Scientist: The target is bacterial holo-[acyl-carrier-protein] synthase: MIFGIGTDIVRVGRMQEDLDRFGDRFSERILTSGELLDFRKNANKANFLARRFAAKEATVKAMGTGFRDGIQLHDIEVTHDAQGKPILAFHGRAQEFLQAKNIAVAHISLADEKDHAVAFVTLETN

The starting minibinder is: RSRLQRLLEAIIEEMGELAERSPRLREVYRLMASTYRSMLRSGVDFEEPEDFAAFQRELERALRRR

The two are predicted to dock like this:
């Protein structure tokens, strides 16, 4: 059964402005330690952040929670399979929420262009 | 066609490909495609991020009717 869906759009310029203003504190606020390793290798810092922020926002929209009730940006991690396709991993309170709701599968699609990144997340129960 | 519209179309196309391998995603894909088409017919041009927020709201409403 489909538990929920979420989409989000993030302006790359917004990410660049916050990076310029806050530096590493900004990226560390959004990204997990695993994602930070990928971020440090990526030449397009603002675009990378826009994709990740869009993914995490779309995910909490699909959950129906937003970043409330202890659910945090670091609870949602974007990893990749062997072909480079994005996959969601869940930690902390977000993981507990998924378990309590019997959400077993998360699908994510990401698309970006020069100025924006878009994410679409679908969550399925068993 | 705006850049944002092209991004949404890319997402919908990917969902259509996934739906061929996942029957549970087929309903989501059909609702995405019909919602997108309905909004285009209503004159939405997807030039503003608020159009994406509207797309999500309409899609959620359609999913709950099912």
């Amino acid at each position: 059964m489909i538990f929920g869906i979420g989409t989000d759009i993030v302006r790359v310029g917004r990410m660049q402005e916050d990076l310029d203003r806050f530096g590493d504190r900004f990226s560390e606020r959004i990204l997990t330690s695993g994602e930070l390793l990928d971020f440090r290798k990526n030449a397009n810092k603002a675009n990378f952040l826009a994709r990740r922020f869009a993914a995490k926002e779309a995910t909490v929209k699909a959950m129906g929670t937003g970043f409330r009730d202890g659910i945090q940006l670091h609870d949602i991690e974007v990893t990749h399979d062997a072909q480079g396709k994005p996959i969601l991993a869940f930690h902390g309170r977000a993981q507990e929420f998924l378990q309590a709701k019997n959400i077993a599968v998360a699908h994510i699609s990401l698309a970006d262009e020069k100025d924006h990144a878009v994410a679409f997340v679908t969550l399925e129960t068993n | 066609r705006s850049r944002l519209q092209r991004l949404l179309e890319a997402i919908i196309e990917e969902m259509g490909e996934l739906a061929e391998r996942s029957p549970r995603l087929r309903e989501v894909y059909r609702l995405m495609a019909s919602t997108y088409r309905s909004m285009l017919r209503s004159g939405v041009d997807f030039e503003e991020p608020e159009d994406f927020a509207a797309f999500q709201r309409e899609l959620e409403r359609a999913l709950r009717r099912r």

How does it sit?

Colleague: All structures and binding outcomes here are computed, not measured. The binder's three helices lie mostly against target strands. Helix 1 covers target S109 through H116, helix 2 reaches I2 and E124, and helix 3 follows I5 through I9. All three touch target F120.

Scientist: Binder R3 forms salt bridges with target E113 and D115, L25 touches target H107 and T122, and Q56 hydrogen-bonds to the target's T7 backbone. Suppose R3D/L25M/Q56L were present. Would binding be poorer?

Colleague: Yes, it is predicted to be poorer. M25 keeps the same neighbors, but D3 faces like charges and L56 loses the hydrogen bond. Either could hurt, and this variant cannot separate them.

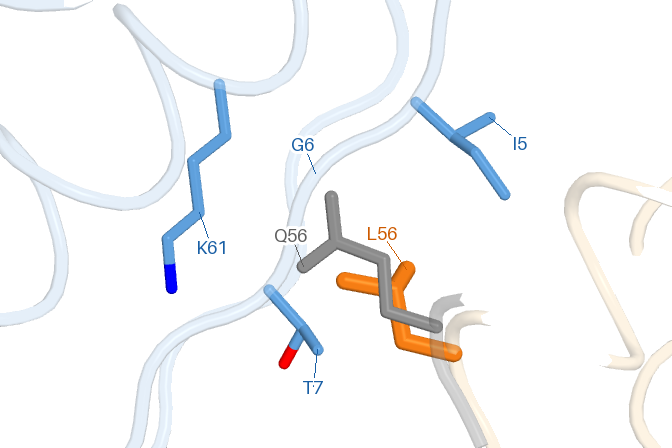
Q56L beside target I5, G6, T7 and K61, with the old side chain gray, the new one orange and target residues blue. Only one of the repeated predictions is pictured each time, with dashes for its possible hydrogen bonds; the discussion ignores those that don't recur across predictions.

Scientist: L18, in helix 1, grazes target S109. Does L18H weaken binding?

Colleague: Yes, modelled binding is weaker. H18 only brushes target K85 and S109, while binder E14 loses its hydrogen bond to S109 and binder R21 sits near the like-charged K85. The cost may therefore be indirect.

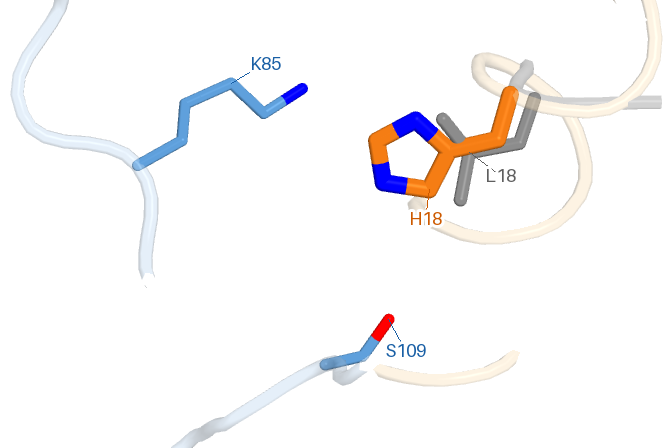
L18H with target K85 and S109.

Scientist: E60, in helix 3, rests against target I5. With E60R, does the binder become less sticky?

Colleague: No, it is predicted to be about equally sticky. R60 adds hydrogen bonds to the backbone of target I5 and K61, without evident benefit.

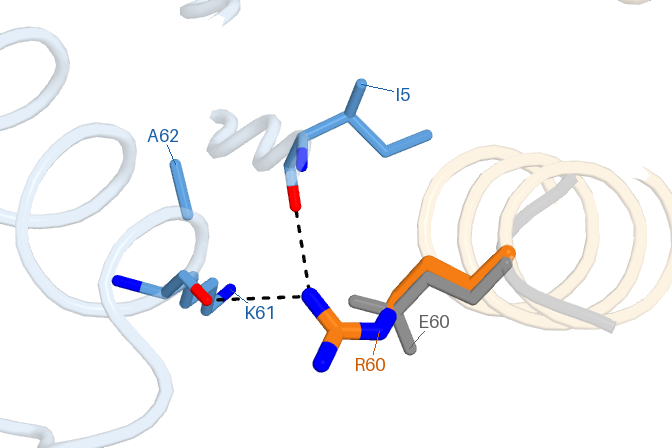
E60R with target I5, K61 and A62.

Scientist: Q56, also in helix 3, lies against target G6 and T7. Weaker or stronger with Q56E?

Colleague: Neither, by prediction. Glutamate has glutamine's reach and keeps both contacts and the T7 backbone bond, which probably explains the tolerance.

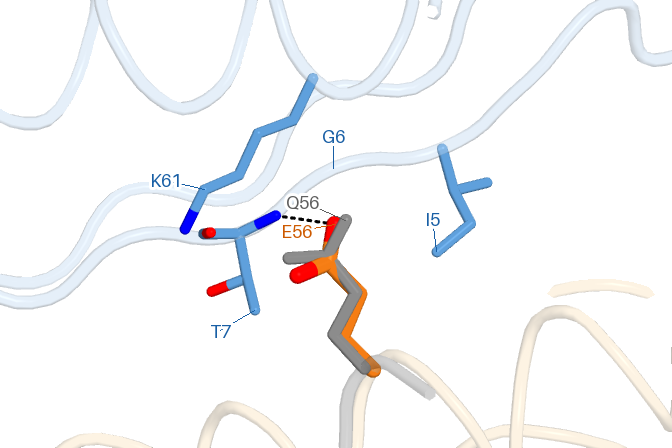
Q56E with target I5, G6, T7 and K61.

Scientist: E14, in helix 1, hydrogen-bonds to target S109. Suppose it became E14V. Would that make a poorer binder?

Colleague: Yes, a poorer one is expected. Valine still touches S109, but its side chain cannot hydrogen-bond, so this spot seems to prefer a polar partner.

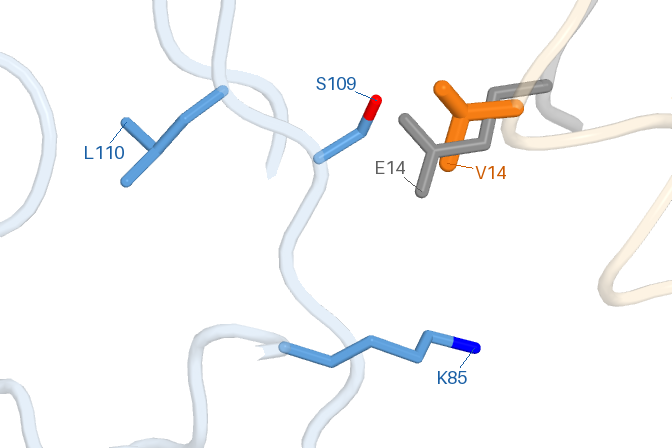
E14V with target K85, S109 and L110.

Scientist: Does Q56L alone, replacing the glutamine bonded to target T7, weaken binding?

Colleague: Yes, predicted binding is far weaker. Leucine touches target I5 and T7 but likely leaves the backbone without a polar partner. The contacts don't explain why the earlier triple substitution suffers less.

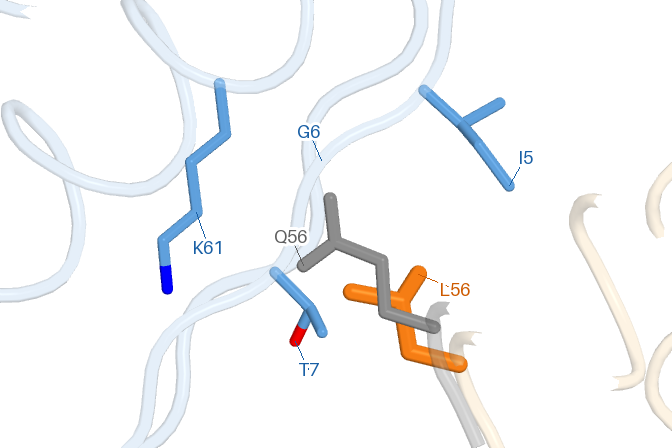
Q56L with target I5, G6, T7 and K61.

Scientist: With Q56D at that same contact with target T7, is the binder less sticky?

Colleague: Yes, less sticky in the model. D56 touches T7 without the backbone bond, and binder E60 leaves target I5. Aspartate is one carbon shorter than the tolerated glutamate, suggesting that reach matters as well as polarity.

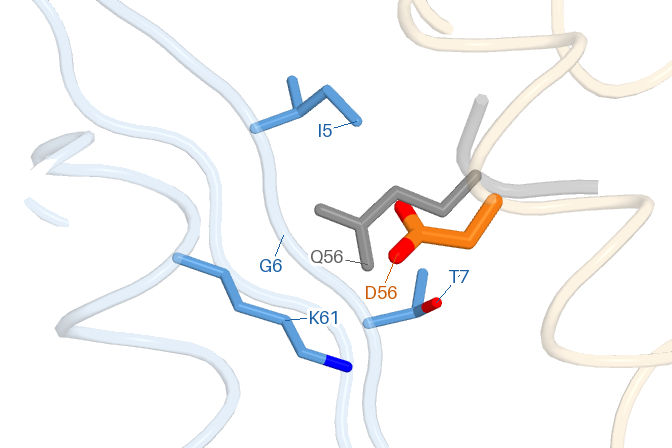
Q56D with target I5, G6, T7 and K61.

Scientist: Back to E14 and its bond to target S109. Weaker or stronger with E14Q?

Colleague: Stronger, by prediction, and this variant replaces the starting design as the parent. Q14 still touches S109 but bonds to the target's L110 backbone. Binder I11 also gains target V118, and Q56 gains target I5. An amide can donate a hydrogen bond where a carboxylate cannot, which may suit this strand.

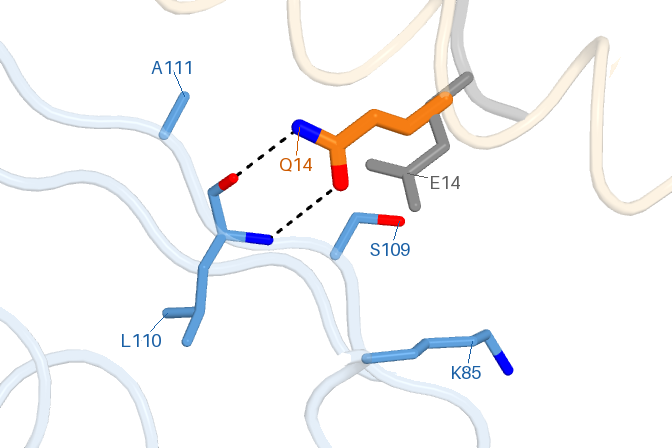
E14Q with target K85, S109, L110 and A111.

Scientist: R24, in helix 2, forms a salt bridge with target E124. Suppose R24A were present. Would binding be poorer?

Colleague: No, it is predicted to be better, and the parent takes on R24A. Alanine sits against target I2 and E124, while binder Q56 loses target I5. Perhaps a small, helix-favoring residue fits more easily, but the contacts alone don't explain the gain.

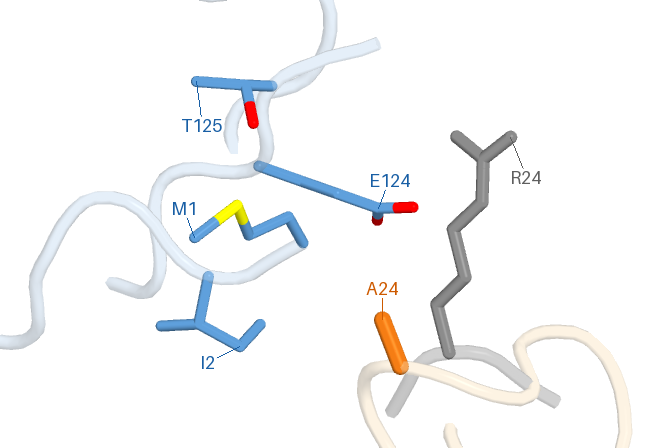
R24A with target M1, I2, E124 and T125.

Scientist: L7, in helix 1, nestles among target A111, D112, E113, H116 and V118. Binder L18 skims the surface around target I108, and Q56 bonds to target T7. Does L7N/L18F/Q56H weaken binding?

Colleague: Yes, computed binding is far weaker. N7 bonds to the target's H116 backbone but loses packing against E113 and H116. F18 meets target I108, and H56 bonds to T7, though no longer to its backbone. The changes at 7 and 56 are plausible causes, but neither is isolated.

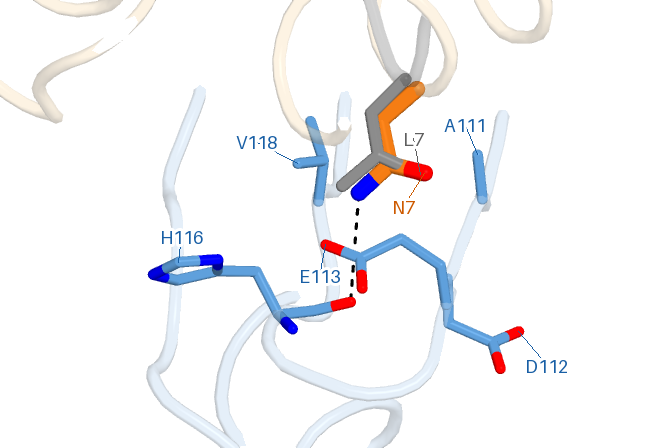
L7N with target A111, D112, E113, H116 and V118.

Scientist: Loop residue S22 hardly reaches target E124, Q56 bonds to target T7, and E60 touches target I5. With S22R/Q56E/E60R, is the binder less sticky?

Colleague: No, it is predicted to be stickier, and becomes the parent. R22 lies against target H107 and pairs with E124. E56 keeps the T7 backbone bond and adds a salt bridge to target K61, while R60 bonds to the I5 backbone. Q56E and E60R are each neutral in the starting design, but R22 never appears alone, so the credit stays with the combination.

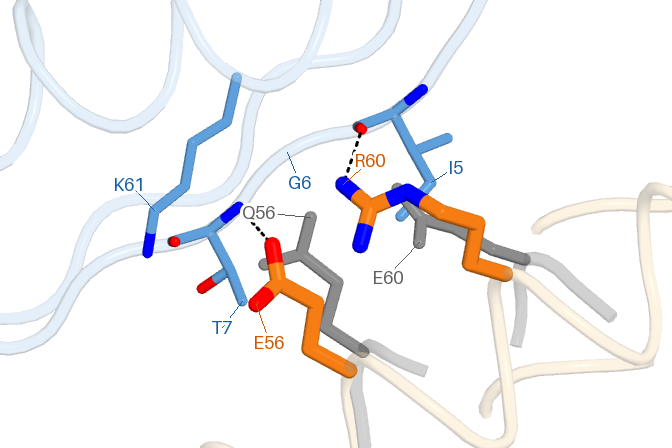
Q56E/E60R with target I5, G6, T7 and K61.

Scientist: A10, in helix 1, grazes target A111, L18 grazes target H107 and S109, and S38, in helix 2, has no lasting target contact. Weaker or stronger with A10R/L18H/S38E?

Colleague: Neither, in the model. R10 and H18 bond to the backbone of target D112 and I108, respectively, and E38 stays free. Such peripheral bonds may merely replace bonds to water.

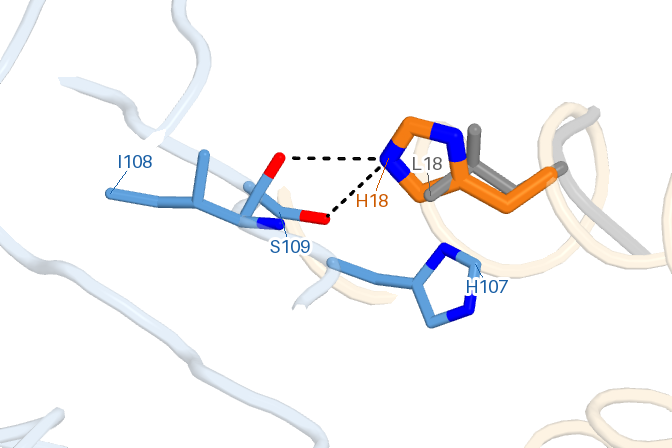
L18H with target H107, I108 and S109.

Scientist: Suppose L7H replaced the leucine lying among target A111, H116 and V118. Would binding be poorer?

Colleague: Yes, far poorer by prediction. The variant cannot be placed reliably, so its contacts are unknown. A polar ring probably fits badly where leucine packs so broadly.

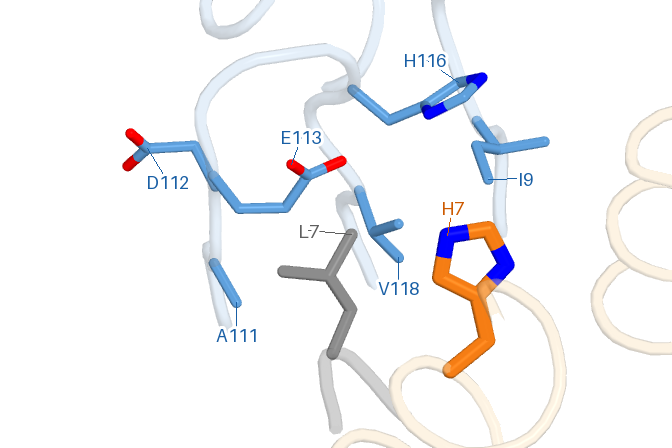
L7H laid onto the parent's pose, with target I9, A111, D112, E113, H116 and V118.

Scientist: A10 only brushes target A111. Does A10R alone weaken binding?

Colleague: No, predicted binding is about unchanged. R10 rests on A111 and bonds to the target's D112 backbone, while binder R60 loses packing against target I5. These changes may offset each other.

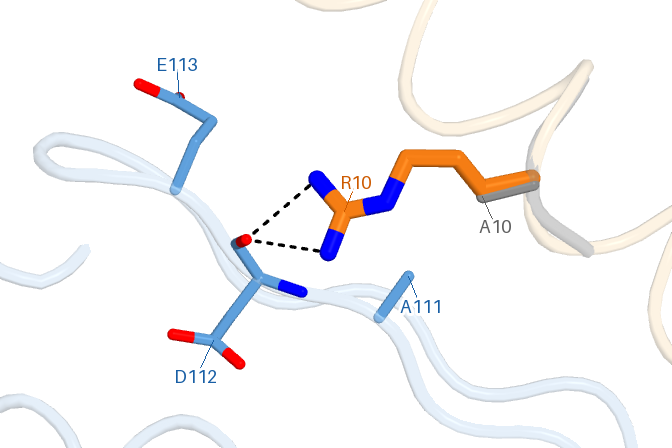
A10R with target A111, D112 and E113.

Scientist: I11, in helix 1, covers target S109, L110, A111, V118 and F120. With I11L, is the binder less sticky?

Colleague: No, similar stickiness is expected. Leucine loses A111 but keeps the rest, so a similarly sized hydrophobic side chain seems sufficient.

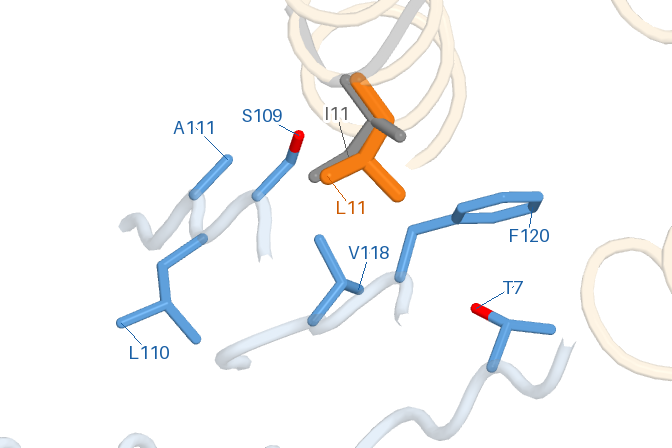
I11L with target T7, S109, L110, A111, V118 and F120.

Scientist: R3 pairs with target E113 and D115. Weaker or stronger with R3P?

Colleague: Neither, as computed. Proline still touches E113, and the salt bridges appear dispensable. Proline is also often tolerated in a helix's first turn.

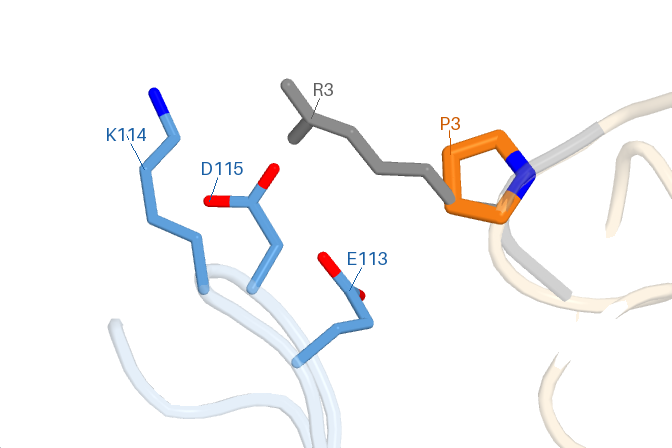
R3P with target E113, K114 and D115.

Scientist: In this parent, L18 lightly touches target H107 and S109. Suppose L18H were added alone. Would binding be poorer?

Colleague: No, it is predicted to be about as good. H18 bonds to target S109 and the I108 backbone, while binder V28 loses target F120. Histidine may be tolerated now because binder position 14 no longer depends on bonding to S109.

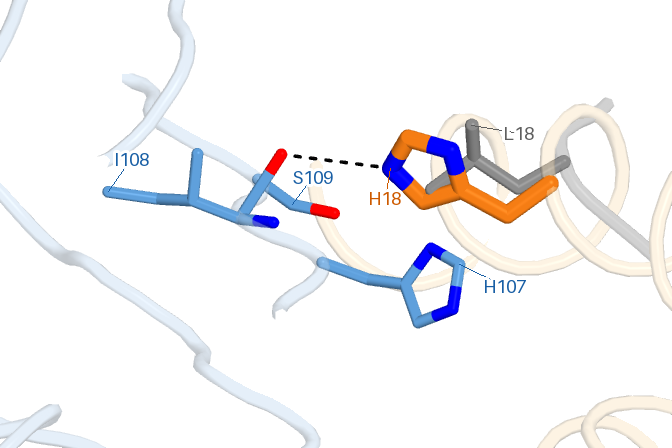
L18H with target H107, I108 and S109.

Scientist: Which design is best overall?

Colleague: The one carrying E14Q/S22R/R24A/Q56E/E60R, predicted to bind far better than the start, with a confidently modelled interface: RSRLQRLLEAIIEQMGELAERRPALREVYRLMASTYRSMLRSGVDFEEPEDFAAFERELRRALRRR

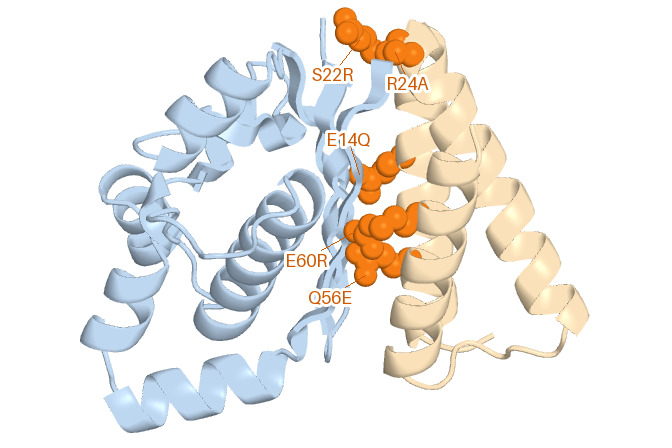
The final complex, with the target pale blue, the binder pale orange and side chains that differ from the start as orange spheres.

Scientist: What does this target want from a binder?

Colleague: The predictions favor a hydrophobic face, with leucine at binder position 7 and isoleucine or leucine at 11, both against target V118. Binder M15, V28, M32 and L59 surround target F120, though no variant probes them.

They also favor polar side chains that reach the target's strand backbone: glutamine at 14 for target L110, and glutamine or glutamate at 56 for target T7. Alanine is preferred to arginine at 24, and binder R22, E56 and R60 help as a set.

They disfavor histidine and possibly asparagine at 7, valine at 14, and leucine or the short aspartate at 56. An acid at 3, facing target E113 and D115, is suspect, and extra hydrogen bonds from 10 or 18 bring no predicted gain.